Mutating a helical minibinder against a YbaB/EbfC family protein

A tyrosine stood out midway along a helical strip of leucines and valines, with charged residues on its flanks. It marked the binding site on the target, a YbaB/EbfC DNA-binding family protein from Actinoplanes.

Target sequence: MTETADRVANQALRNDLEDVYGRYEELRSGVDELQRSIATMRVSAASPDGAVHATVNADGDLIGLRLDQHACREWNVDTLARVIVETVQHASAGKHRQVEHLVTTHRPPDEAAAA

The starting binder, a two-helix design of 64 residues: SREELERLYAALGELIARHEALERRLVRNGPGSPAVRHFVGKAVRSREKAIRLRARVLRLIRAS

Backbone model:
């Protein structure tokens, strides 16, 4: 009687532990994927004529800049600098929108279905 | 057995610590977002359940 009751009680505890562990693993996996998507995020923008391309990461760091050679030869340096800053700002605005999308799409599926 | 209960107690302790680490990761990476707060809330509720279960295991160890 006592050993059978102990075995049943211990099995219930193991089941409860497995349930909590399962919930943790689902949370960790979702958070890991969210962080991976953010960490690998690259958002690019181009100037209207395509002469300047800027790429930023999720932190807003400028990680890529491409300038067409004709802009470098034909524009004064003040105009080029201004276009670069504007292009980086445009890429940063796109980054904010993309981060918001990633966070929304990594919600648990049952909550997404309820919405 | 007491040995199995002690193993469960240790496993729950590590699981609680993993929840705490996950919560810290979430807060560092985006503390103002509603979605991040939602994940933090779920993590806290899961950790609290693990804490209650661990306390129950401890009581069973003391009683054995």
């Amino acid at each position: 009687m006592t050993e059978t009751a102990d075995r049943v009680a211990n099995q219930a505890l193991r089941n409860d532990l497995e349930d909590v562990y399962g919930r943790y693993e689902e949370l960790r996996s979702g958070v890991d994927e969210l962080q991976r998507s953010i960490a690998t995020m690259r958002v690019s923008a181009a100037s209207p004529d395509g002469a300047v391309h800027a790429t930023v990461n999720a932190d807003g760091d400028l990680i890529g800049l491409r300038l067409d050679q004709h802009a470098c030869r034909e524009w004064n340096v003040d105009t080029l600098a201004r276009v670069i800053v504007e292009t980086v700002q445009h890429a940063s605005a796109g980054k904010h929108r993309q981060v918001e999308h990633l966070v929304t799409t990594h919600r648990p599926p049952d909550e997404a279905a309820a919405a | 057995s007491r040995e199995e209960l002690e193993r469960l107690y240790a496993a729950l302790g590590e699981l609680i610590a993993r929840h705490e680490a996950l919560e810290r990761r979430l807060v560092r990476n985006g503390p103002g977002s509603p979605a991040v707060r939602h994940f933090v809330g779920k993590a806290v509720r899961s950790r609290e359940k693990a804490i209650r279960l661990r306390a129950r295991v401890l009581r069973l160890i003391r009683a054995s």

All structures and binding effects here were computed, and would need confirming by experiment.

At the start, binder residues L15, R18 and H19 surrounded that tyrosine, target Y24. Each step mutated the best binder so far, called the reference, and was compared with it.

Step 1. R25L replaced an arginine in binder helix 1 that formed a salt bridge with target D32 and a hydrogen bond to target Q35. In the prediction, the variant behaved as a compromised binder. It could not be placed reliably on the target, perhaps because leucine gave up both polar links without enough in return. The starting design remained the reference.

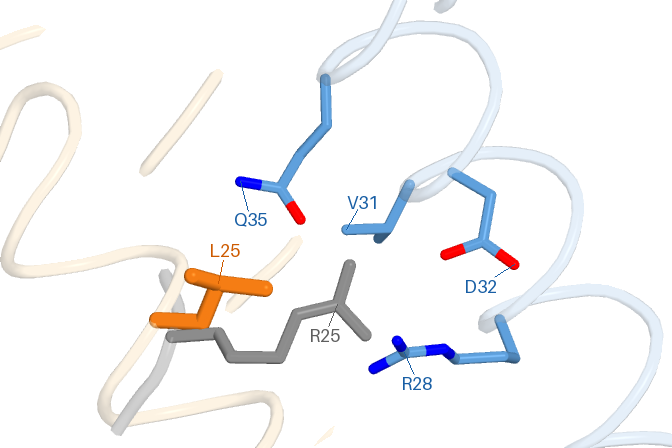
R25L, with the old side chain in gray, the new one in orange and target R28, V31, D32 and Q35 in blue. Each close-up shows one of several predicted models, with close polar atoms joined by dashes; some don't hold up in repeat predictions, and the text doesn't count them.

Step 2. L15F/L22D changed two helix 1 leucines: L15 lay against target V20, Y21 and Y24, and L22 against target L27 and V31. Introduced into the reference, the pair produced a large loss in predicted binding. No dependable structure emerged. Pressing a carboxylate onto a nonpolar surface was a plausible cause, although the bulkier phenylalanine may also have contributed.

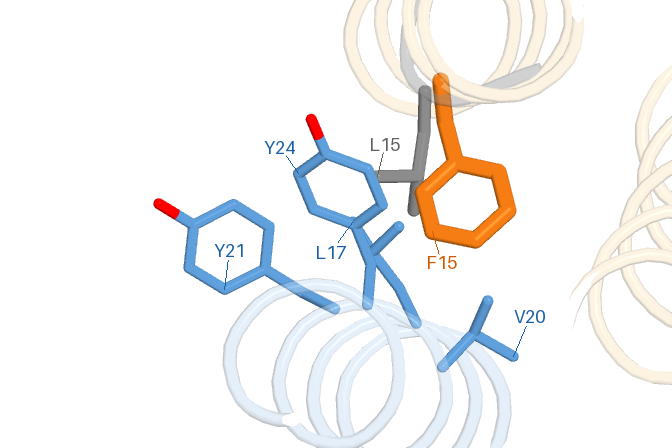
L15F overlaid on the reference pose, with target L17, V20, Y21 and Y24.

Step 3. R25M put a flexible, uncharged side chain in place of the arginine that reached target D32 and Q35. Relative to the reference, it was predicted to be detrimental to binding. The binder's placement was uncertain; like leucine, methionine may have failed to repay the lost polar contacts.

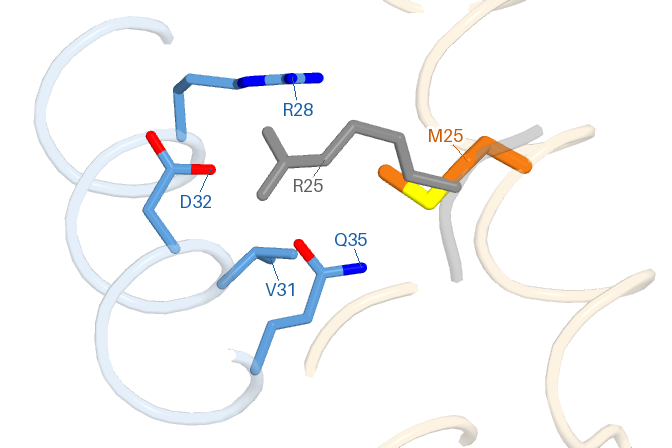
R25M beside target R28, V31, D32 and Q35.

Step 4. L26F enlarged a helix 1 residue that rested on target V31. Our model estimated that it diminished binding. The phenylalanine still met V31, but the binder shifted, bringing its N29 to target Q35 and its F39 to target R107. The ring may have been too bulky to fit without moving the helix.

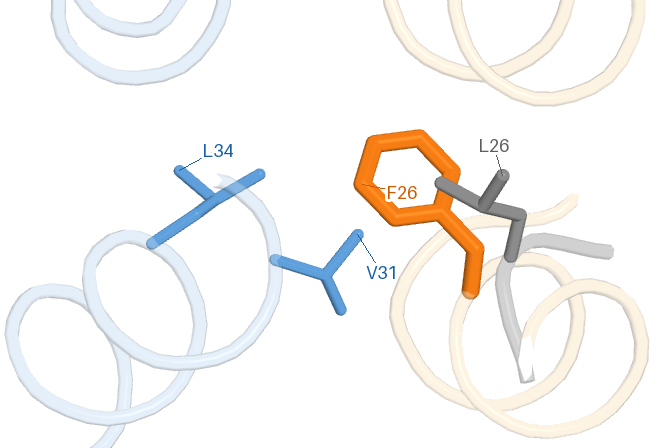
L26F beside target V31 and L34.

Step 5. R25A/L60E shortened the binder's partner for target D32 and Q35, and put a charge on helix 2 where L60 touched target L13. Predicted affinity stood far below that of the reference. With no trustworthy pose, the cause stayed open: lost polar links, an acid facing a leucine, or both.

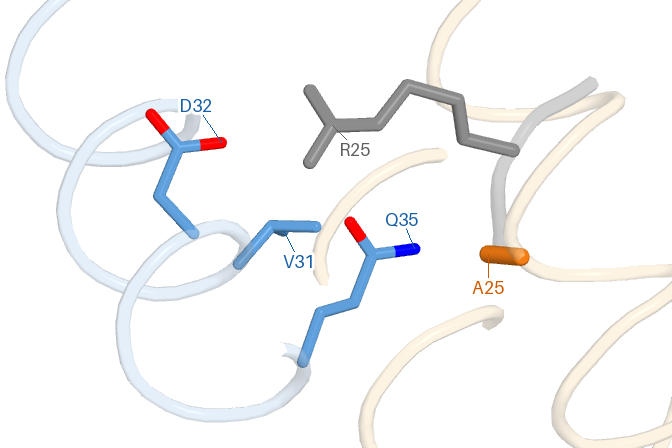
R25A overlaid on the reference pose, with target V31, D32 and Q35.

Step 6. E4Y replaced a glutamate near the start of helix 1 that paired with target R14. Owing to this mutation, the modelled complex weakened. Its geometry was unresolved, but tyrosine cannot form that salt bridge, which suggested that the charge pair helped to position the starting binder.

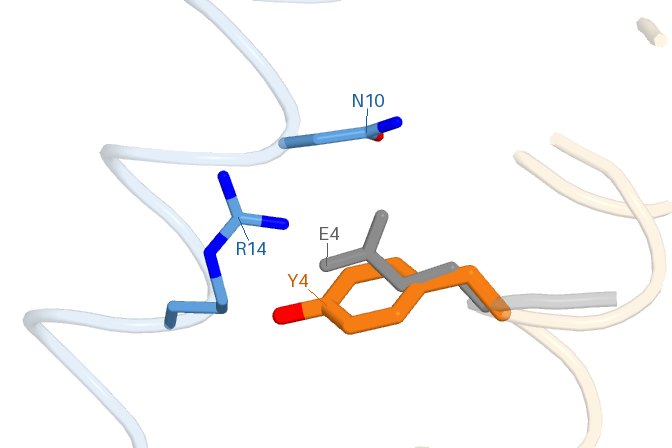
E4Y overlaid on the reference pose, with target N10 and R14.

Step 7. L8E/R25I altered two sites in helix 1: L8 only grazed target L13, R14 and L17, while R25 held target D32 and Q35. The variant was predicted to behave as an improved binder and became the reference. E8 lay against target L17, and I25 against target V31 and Q35. The binder shifted, its N29 reaching target I38 while its S33 and the backbone of its A35 hydrogen-bonded to target E100. This new seating may have repaid the loss of the arginine, though neither mutation could be credited alone.

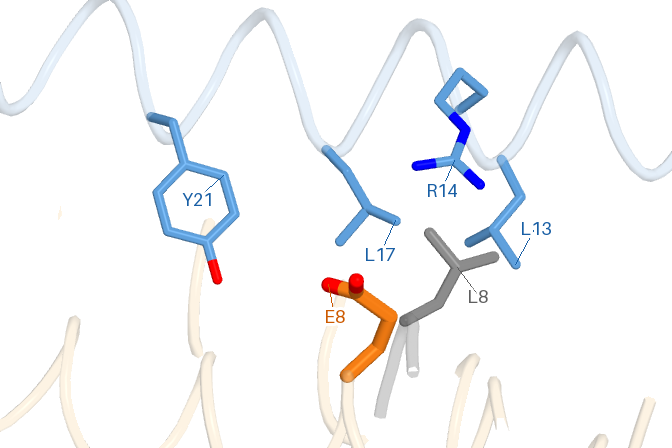
L8E beside target L13, R14, L17 and Y21.

Step 8. E8F/R18K exchanged the new glutamate, which touched target L17, and the arginine lying on target Y24. Introduced into the reference, these mutations produced a loss in computed binding. F8 reached target L13, R14 and L17, and K18 stayed on Y24. However, binder L22 left Y24 and binder I25 left target V31 and Q35, so gains at one end of the helix may have cost packing further along.

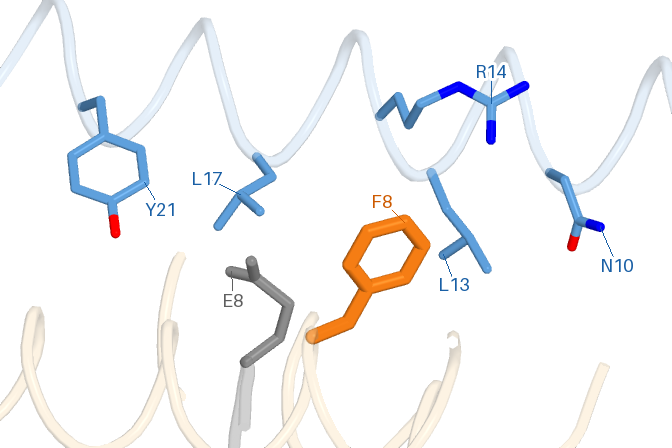
E8F beside target N10, L13, R14, L17 and Y21.

Step 9. L26F/L60F placed a ring on each binder helix, where L26 contacted target V31 and L60 just brushed target L13. The pair was predicted to be strongly detrimental to binding relative to the reference. F26 met target V31 and L34, and F60 met target A9 and L13, while binder A43 lost target L27. The added contacts did not explain the result, although L26F had also been unfavorable alone in step 4.

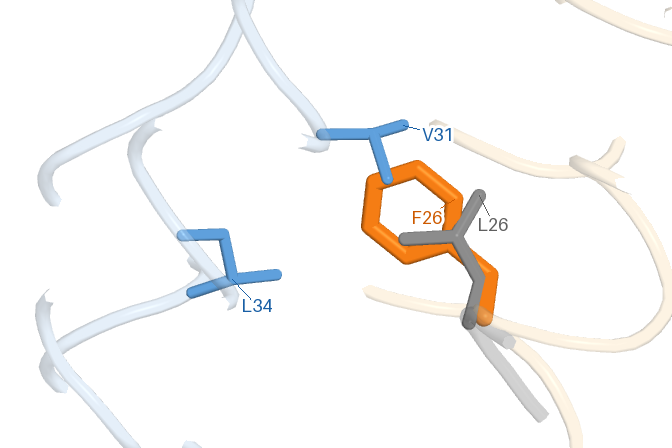
L26F with target V31 and L34.

Step 10. F39H/L53R changed two broadly engaged helix 2 residues. F39 sat among target L27, V31, V103, H106, R107 and P108, and L53 among target L13, D16, L17 and V20. Our model estimated that the pair greatly diminished binding. It gave no reliable arrangement of the complex. Both largely nonpolar patches probably suited polar side chains poorly, but the two effects could not be separated.

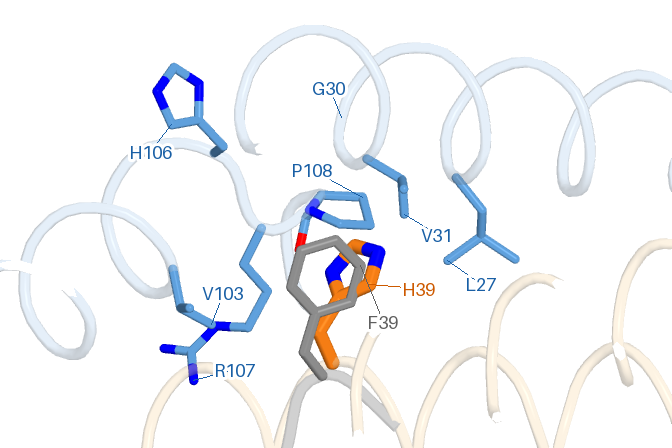
F39H overlaid on the reference pose, with target L27, V31, V103, H106, R107 and P108.

Step 11. R18F set an aromatic ring where the helix 1 arginine leaned on target Y24. Computed affinity afterwards stood far below that of the reference. F18 touched target Y24, L27, R28 and V31, but binder L22 lost Y24 and R28, and binder I25 lost V31. The ring seemed to compete with its own neighbors for the same surface.

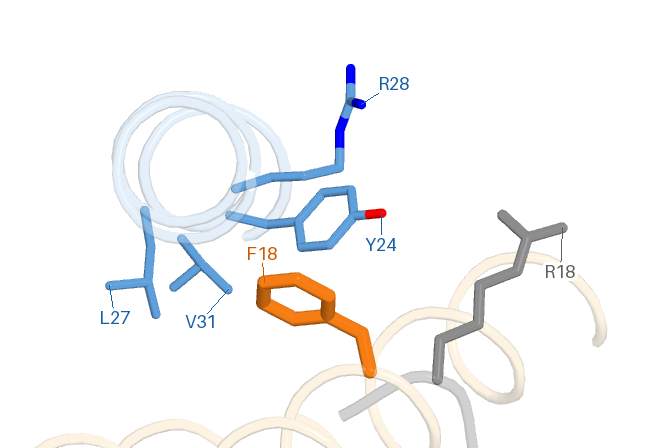
R18F beside target Y24, L27, R28 and V31.

Step 12. L12Y/S33K replaced a helix 1 leucine that rested on target L17 and a loop serine that hydrogen-bonded to target E100. With these mutations, the modelled complex stayed about as stable as before, and the reference was kept. Y12 contacted target L17 and V20 and hydrogen-bonded to the L17 backbone, while K33 only skimmed target A58. The binder shifted, its H38 gaining target V103 while its L22 and I25 lost contacts. Gains and losses may have cancelled.

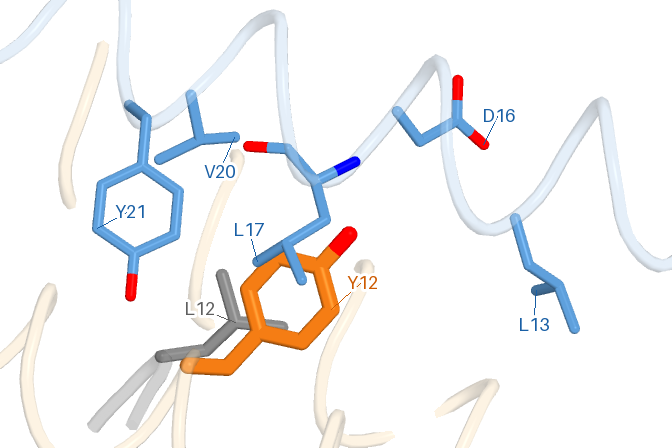
L12Y beside target L13, D16, L17, V20 and Y21.

Step 13. V57W greatly enlarged a helix 2 valine that scarcely reached target L13. The variant behaved in the model as a compromised binder. Tryptophan covered target L13, R14 and L17, but binder E8 lost L17, binder A43 lost target L27, and binder A35 lost its bond to target E100. Bulk at this end may have disturbed the fit along the site.

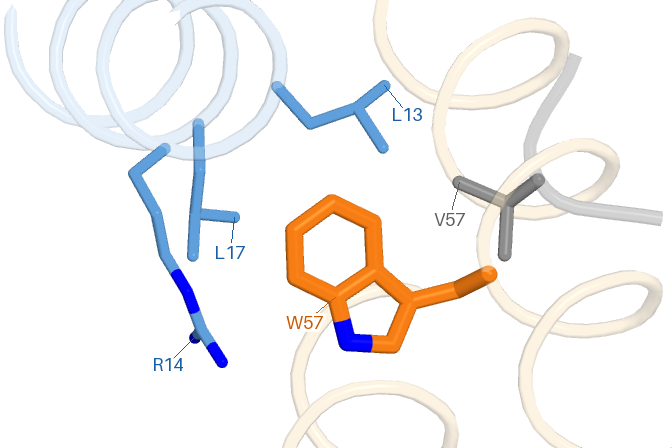
V57W beside target L13, R14 and L17.

Step 14. E8G/L12K changed two helix 1 residues that both lay against target L17. Introduced into the reference, the pair produced a large predicted loss in binding. No pose could be assigned with confidence. Glycine tends to destabilize helices and lysine brings a charge to a nonpolar contact, so either could have been responsible.

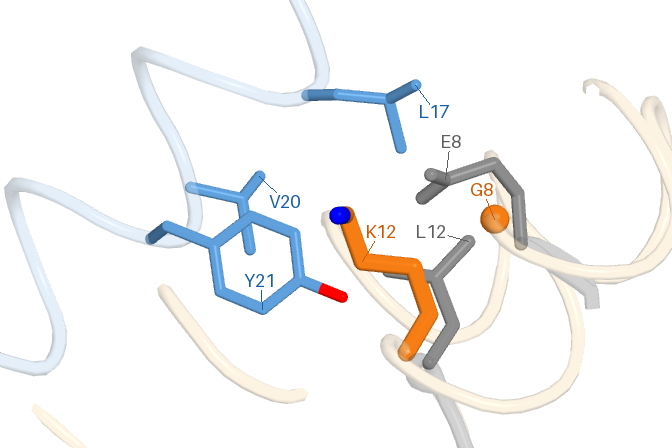
E8G/L12K overlaid on the reference pose, with target L17, V20 and Y21.

Step 15. F39R replaced the binder ring that bridged target L27 and V31 on one side and V103, H106, R107 and P108 on the other. By the model's estimate, it was likely detrimental to binding relative to the reference. Arginine kept V103 and H106 and hydrogen-bonded to their backbones, but lost the other partners. Those bonds apparently could not replace a nonpolar ring spanning both target segments.

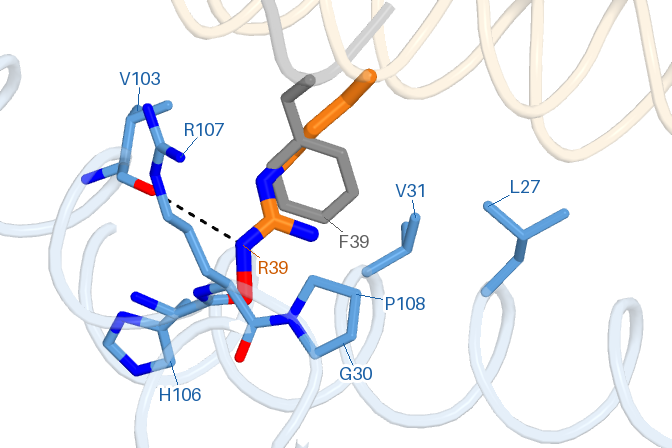
F39R among target L27, V31, V103, H106, R107 and P108.

Step 16. H38E put an acid in helix 2 where histidine lay against target R107. Our model estimated that it boosted binding, and the variant became the reference. E38 kept that contact and added a salt bridge to R107, which also bonded to the backbone of binder A35. Matching the arginine's charge was the likely benefit.

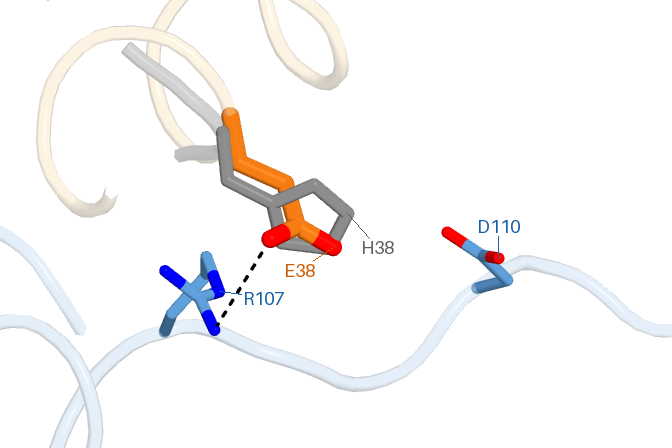
H38E beside target R107 and D110.

Step 17. N29I replaced a polar residue at the end of helix 1 that touched target I38. Predicted affinity stood above that of the reference, so the mutation was carried forward. I29 nestled against both target L34 and I38, although binder F39 lost target H106. A branched hydrocarbon probably suited these two aliphatic partners better than an amide had.

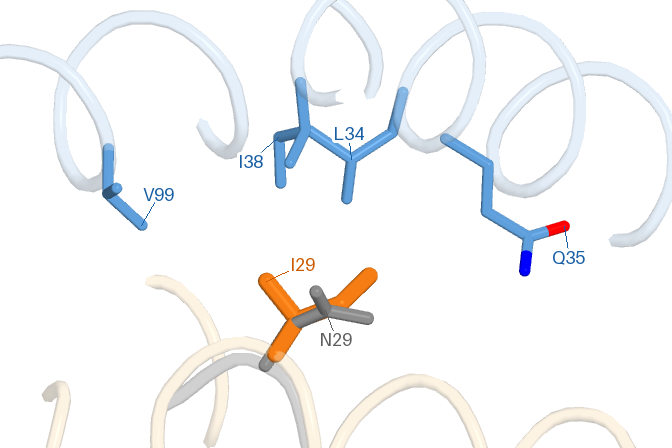
N29I beside target L34, Q35, I38 and V99.

Step 18. K42D/L60T altered two helix 2 residues. K42 paired with target D110 but also touched target R107 and lay near target R23, both positive like itself; L60 made only glancing contact with target L13. Owing to these mutations, the modelled complex strengthened, and the variant became the reference. D42 formed salt bridges with R23 and R107, at the price of lying near D110, while T60 made no lasting contact. The charge reversal was the more plausible contributor, though it was not tested alone.

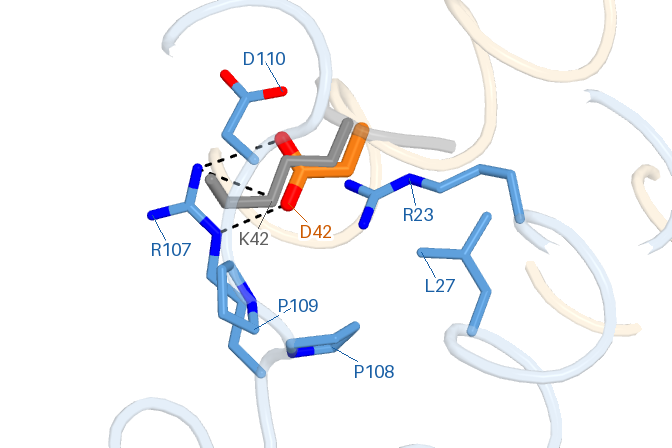
K42D beside target R23, L27, R107 and D110.

The best design overall carried L8E/R25I/N29I/H38E/K42D/L60T. It was predicted to bind far better than the start, through a confidently modelled interface.

Its sequence: SREELEREYAALGELIARHEALERILVRIGPGSPAVREFVGDAVRSREKAIRLRARVLRTIRAS

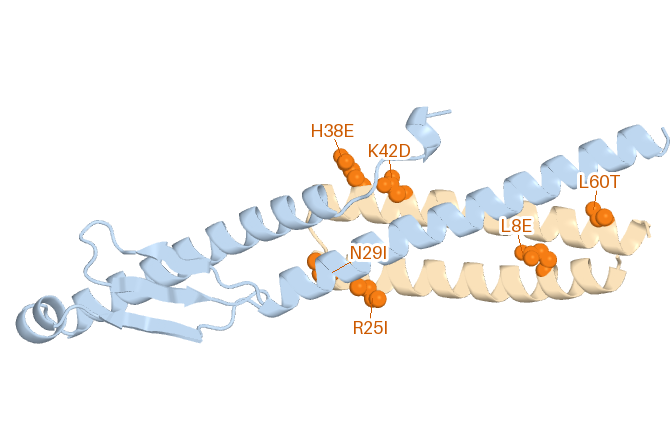
The whole final complex, with the target in pale blue, the binder in pale orange and side chains that differ from the start as orange spheres.

Taken together, the predictions favored medium-sized aliphatic side chains along the target's nonpolar strip from L13 to I38. Binder L12, L15, L22, I25, L26, I29 and L53 covered it, with binder R18 and H19 against target Y24 and binder E8 hydrogen-bonded to target Y21. Of these, only I29 was isolated as a gain. At binder position 39, phenylalanine was preferred, linking the strip to the target segment from V103 to P108.

Beside this core, the predictions favored acids at binder positions 38 and 42, facing target R107 and, for D42, target R23 as well. In the final model, binder R45 and R56 paired with target D110 and D16 respectively, while binder S33 and the A35 backbone bonded to target E100.

The predictions disfavored new aromatic bulk at binder positions 18, 26 and 57, even when it added contacts. Variants that put charges at binder positions 12, 22, 39 or 53 also fared poorly, though mostly alongside a second mutation. The side chains favored overall matched the local polarity and charge of the target and left their neighbors room to pack.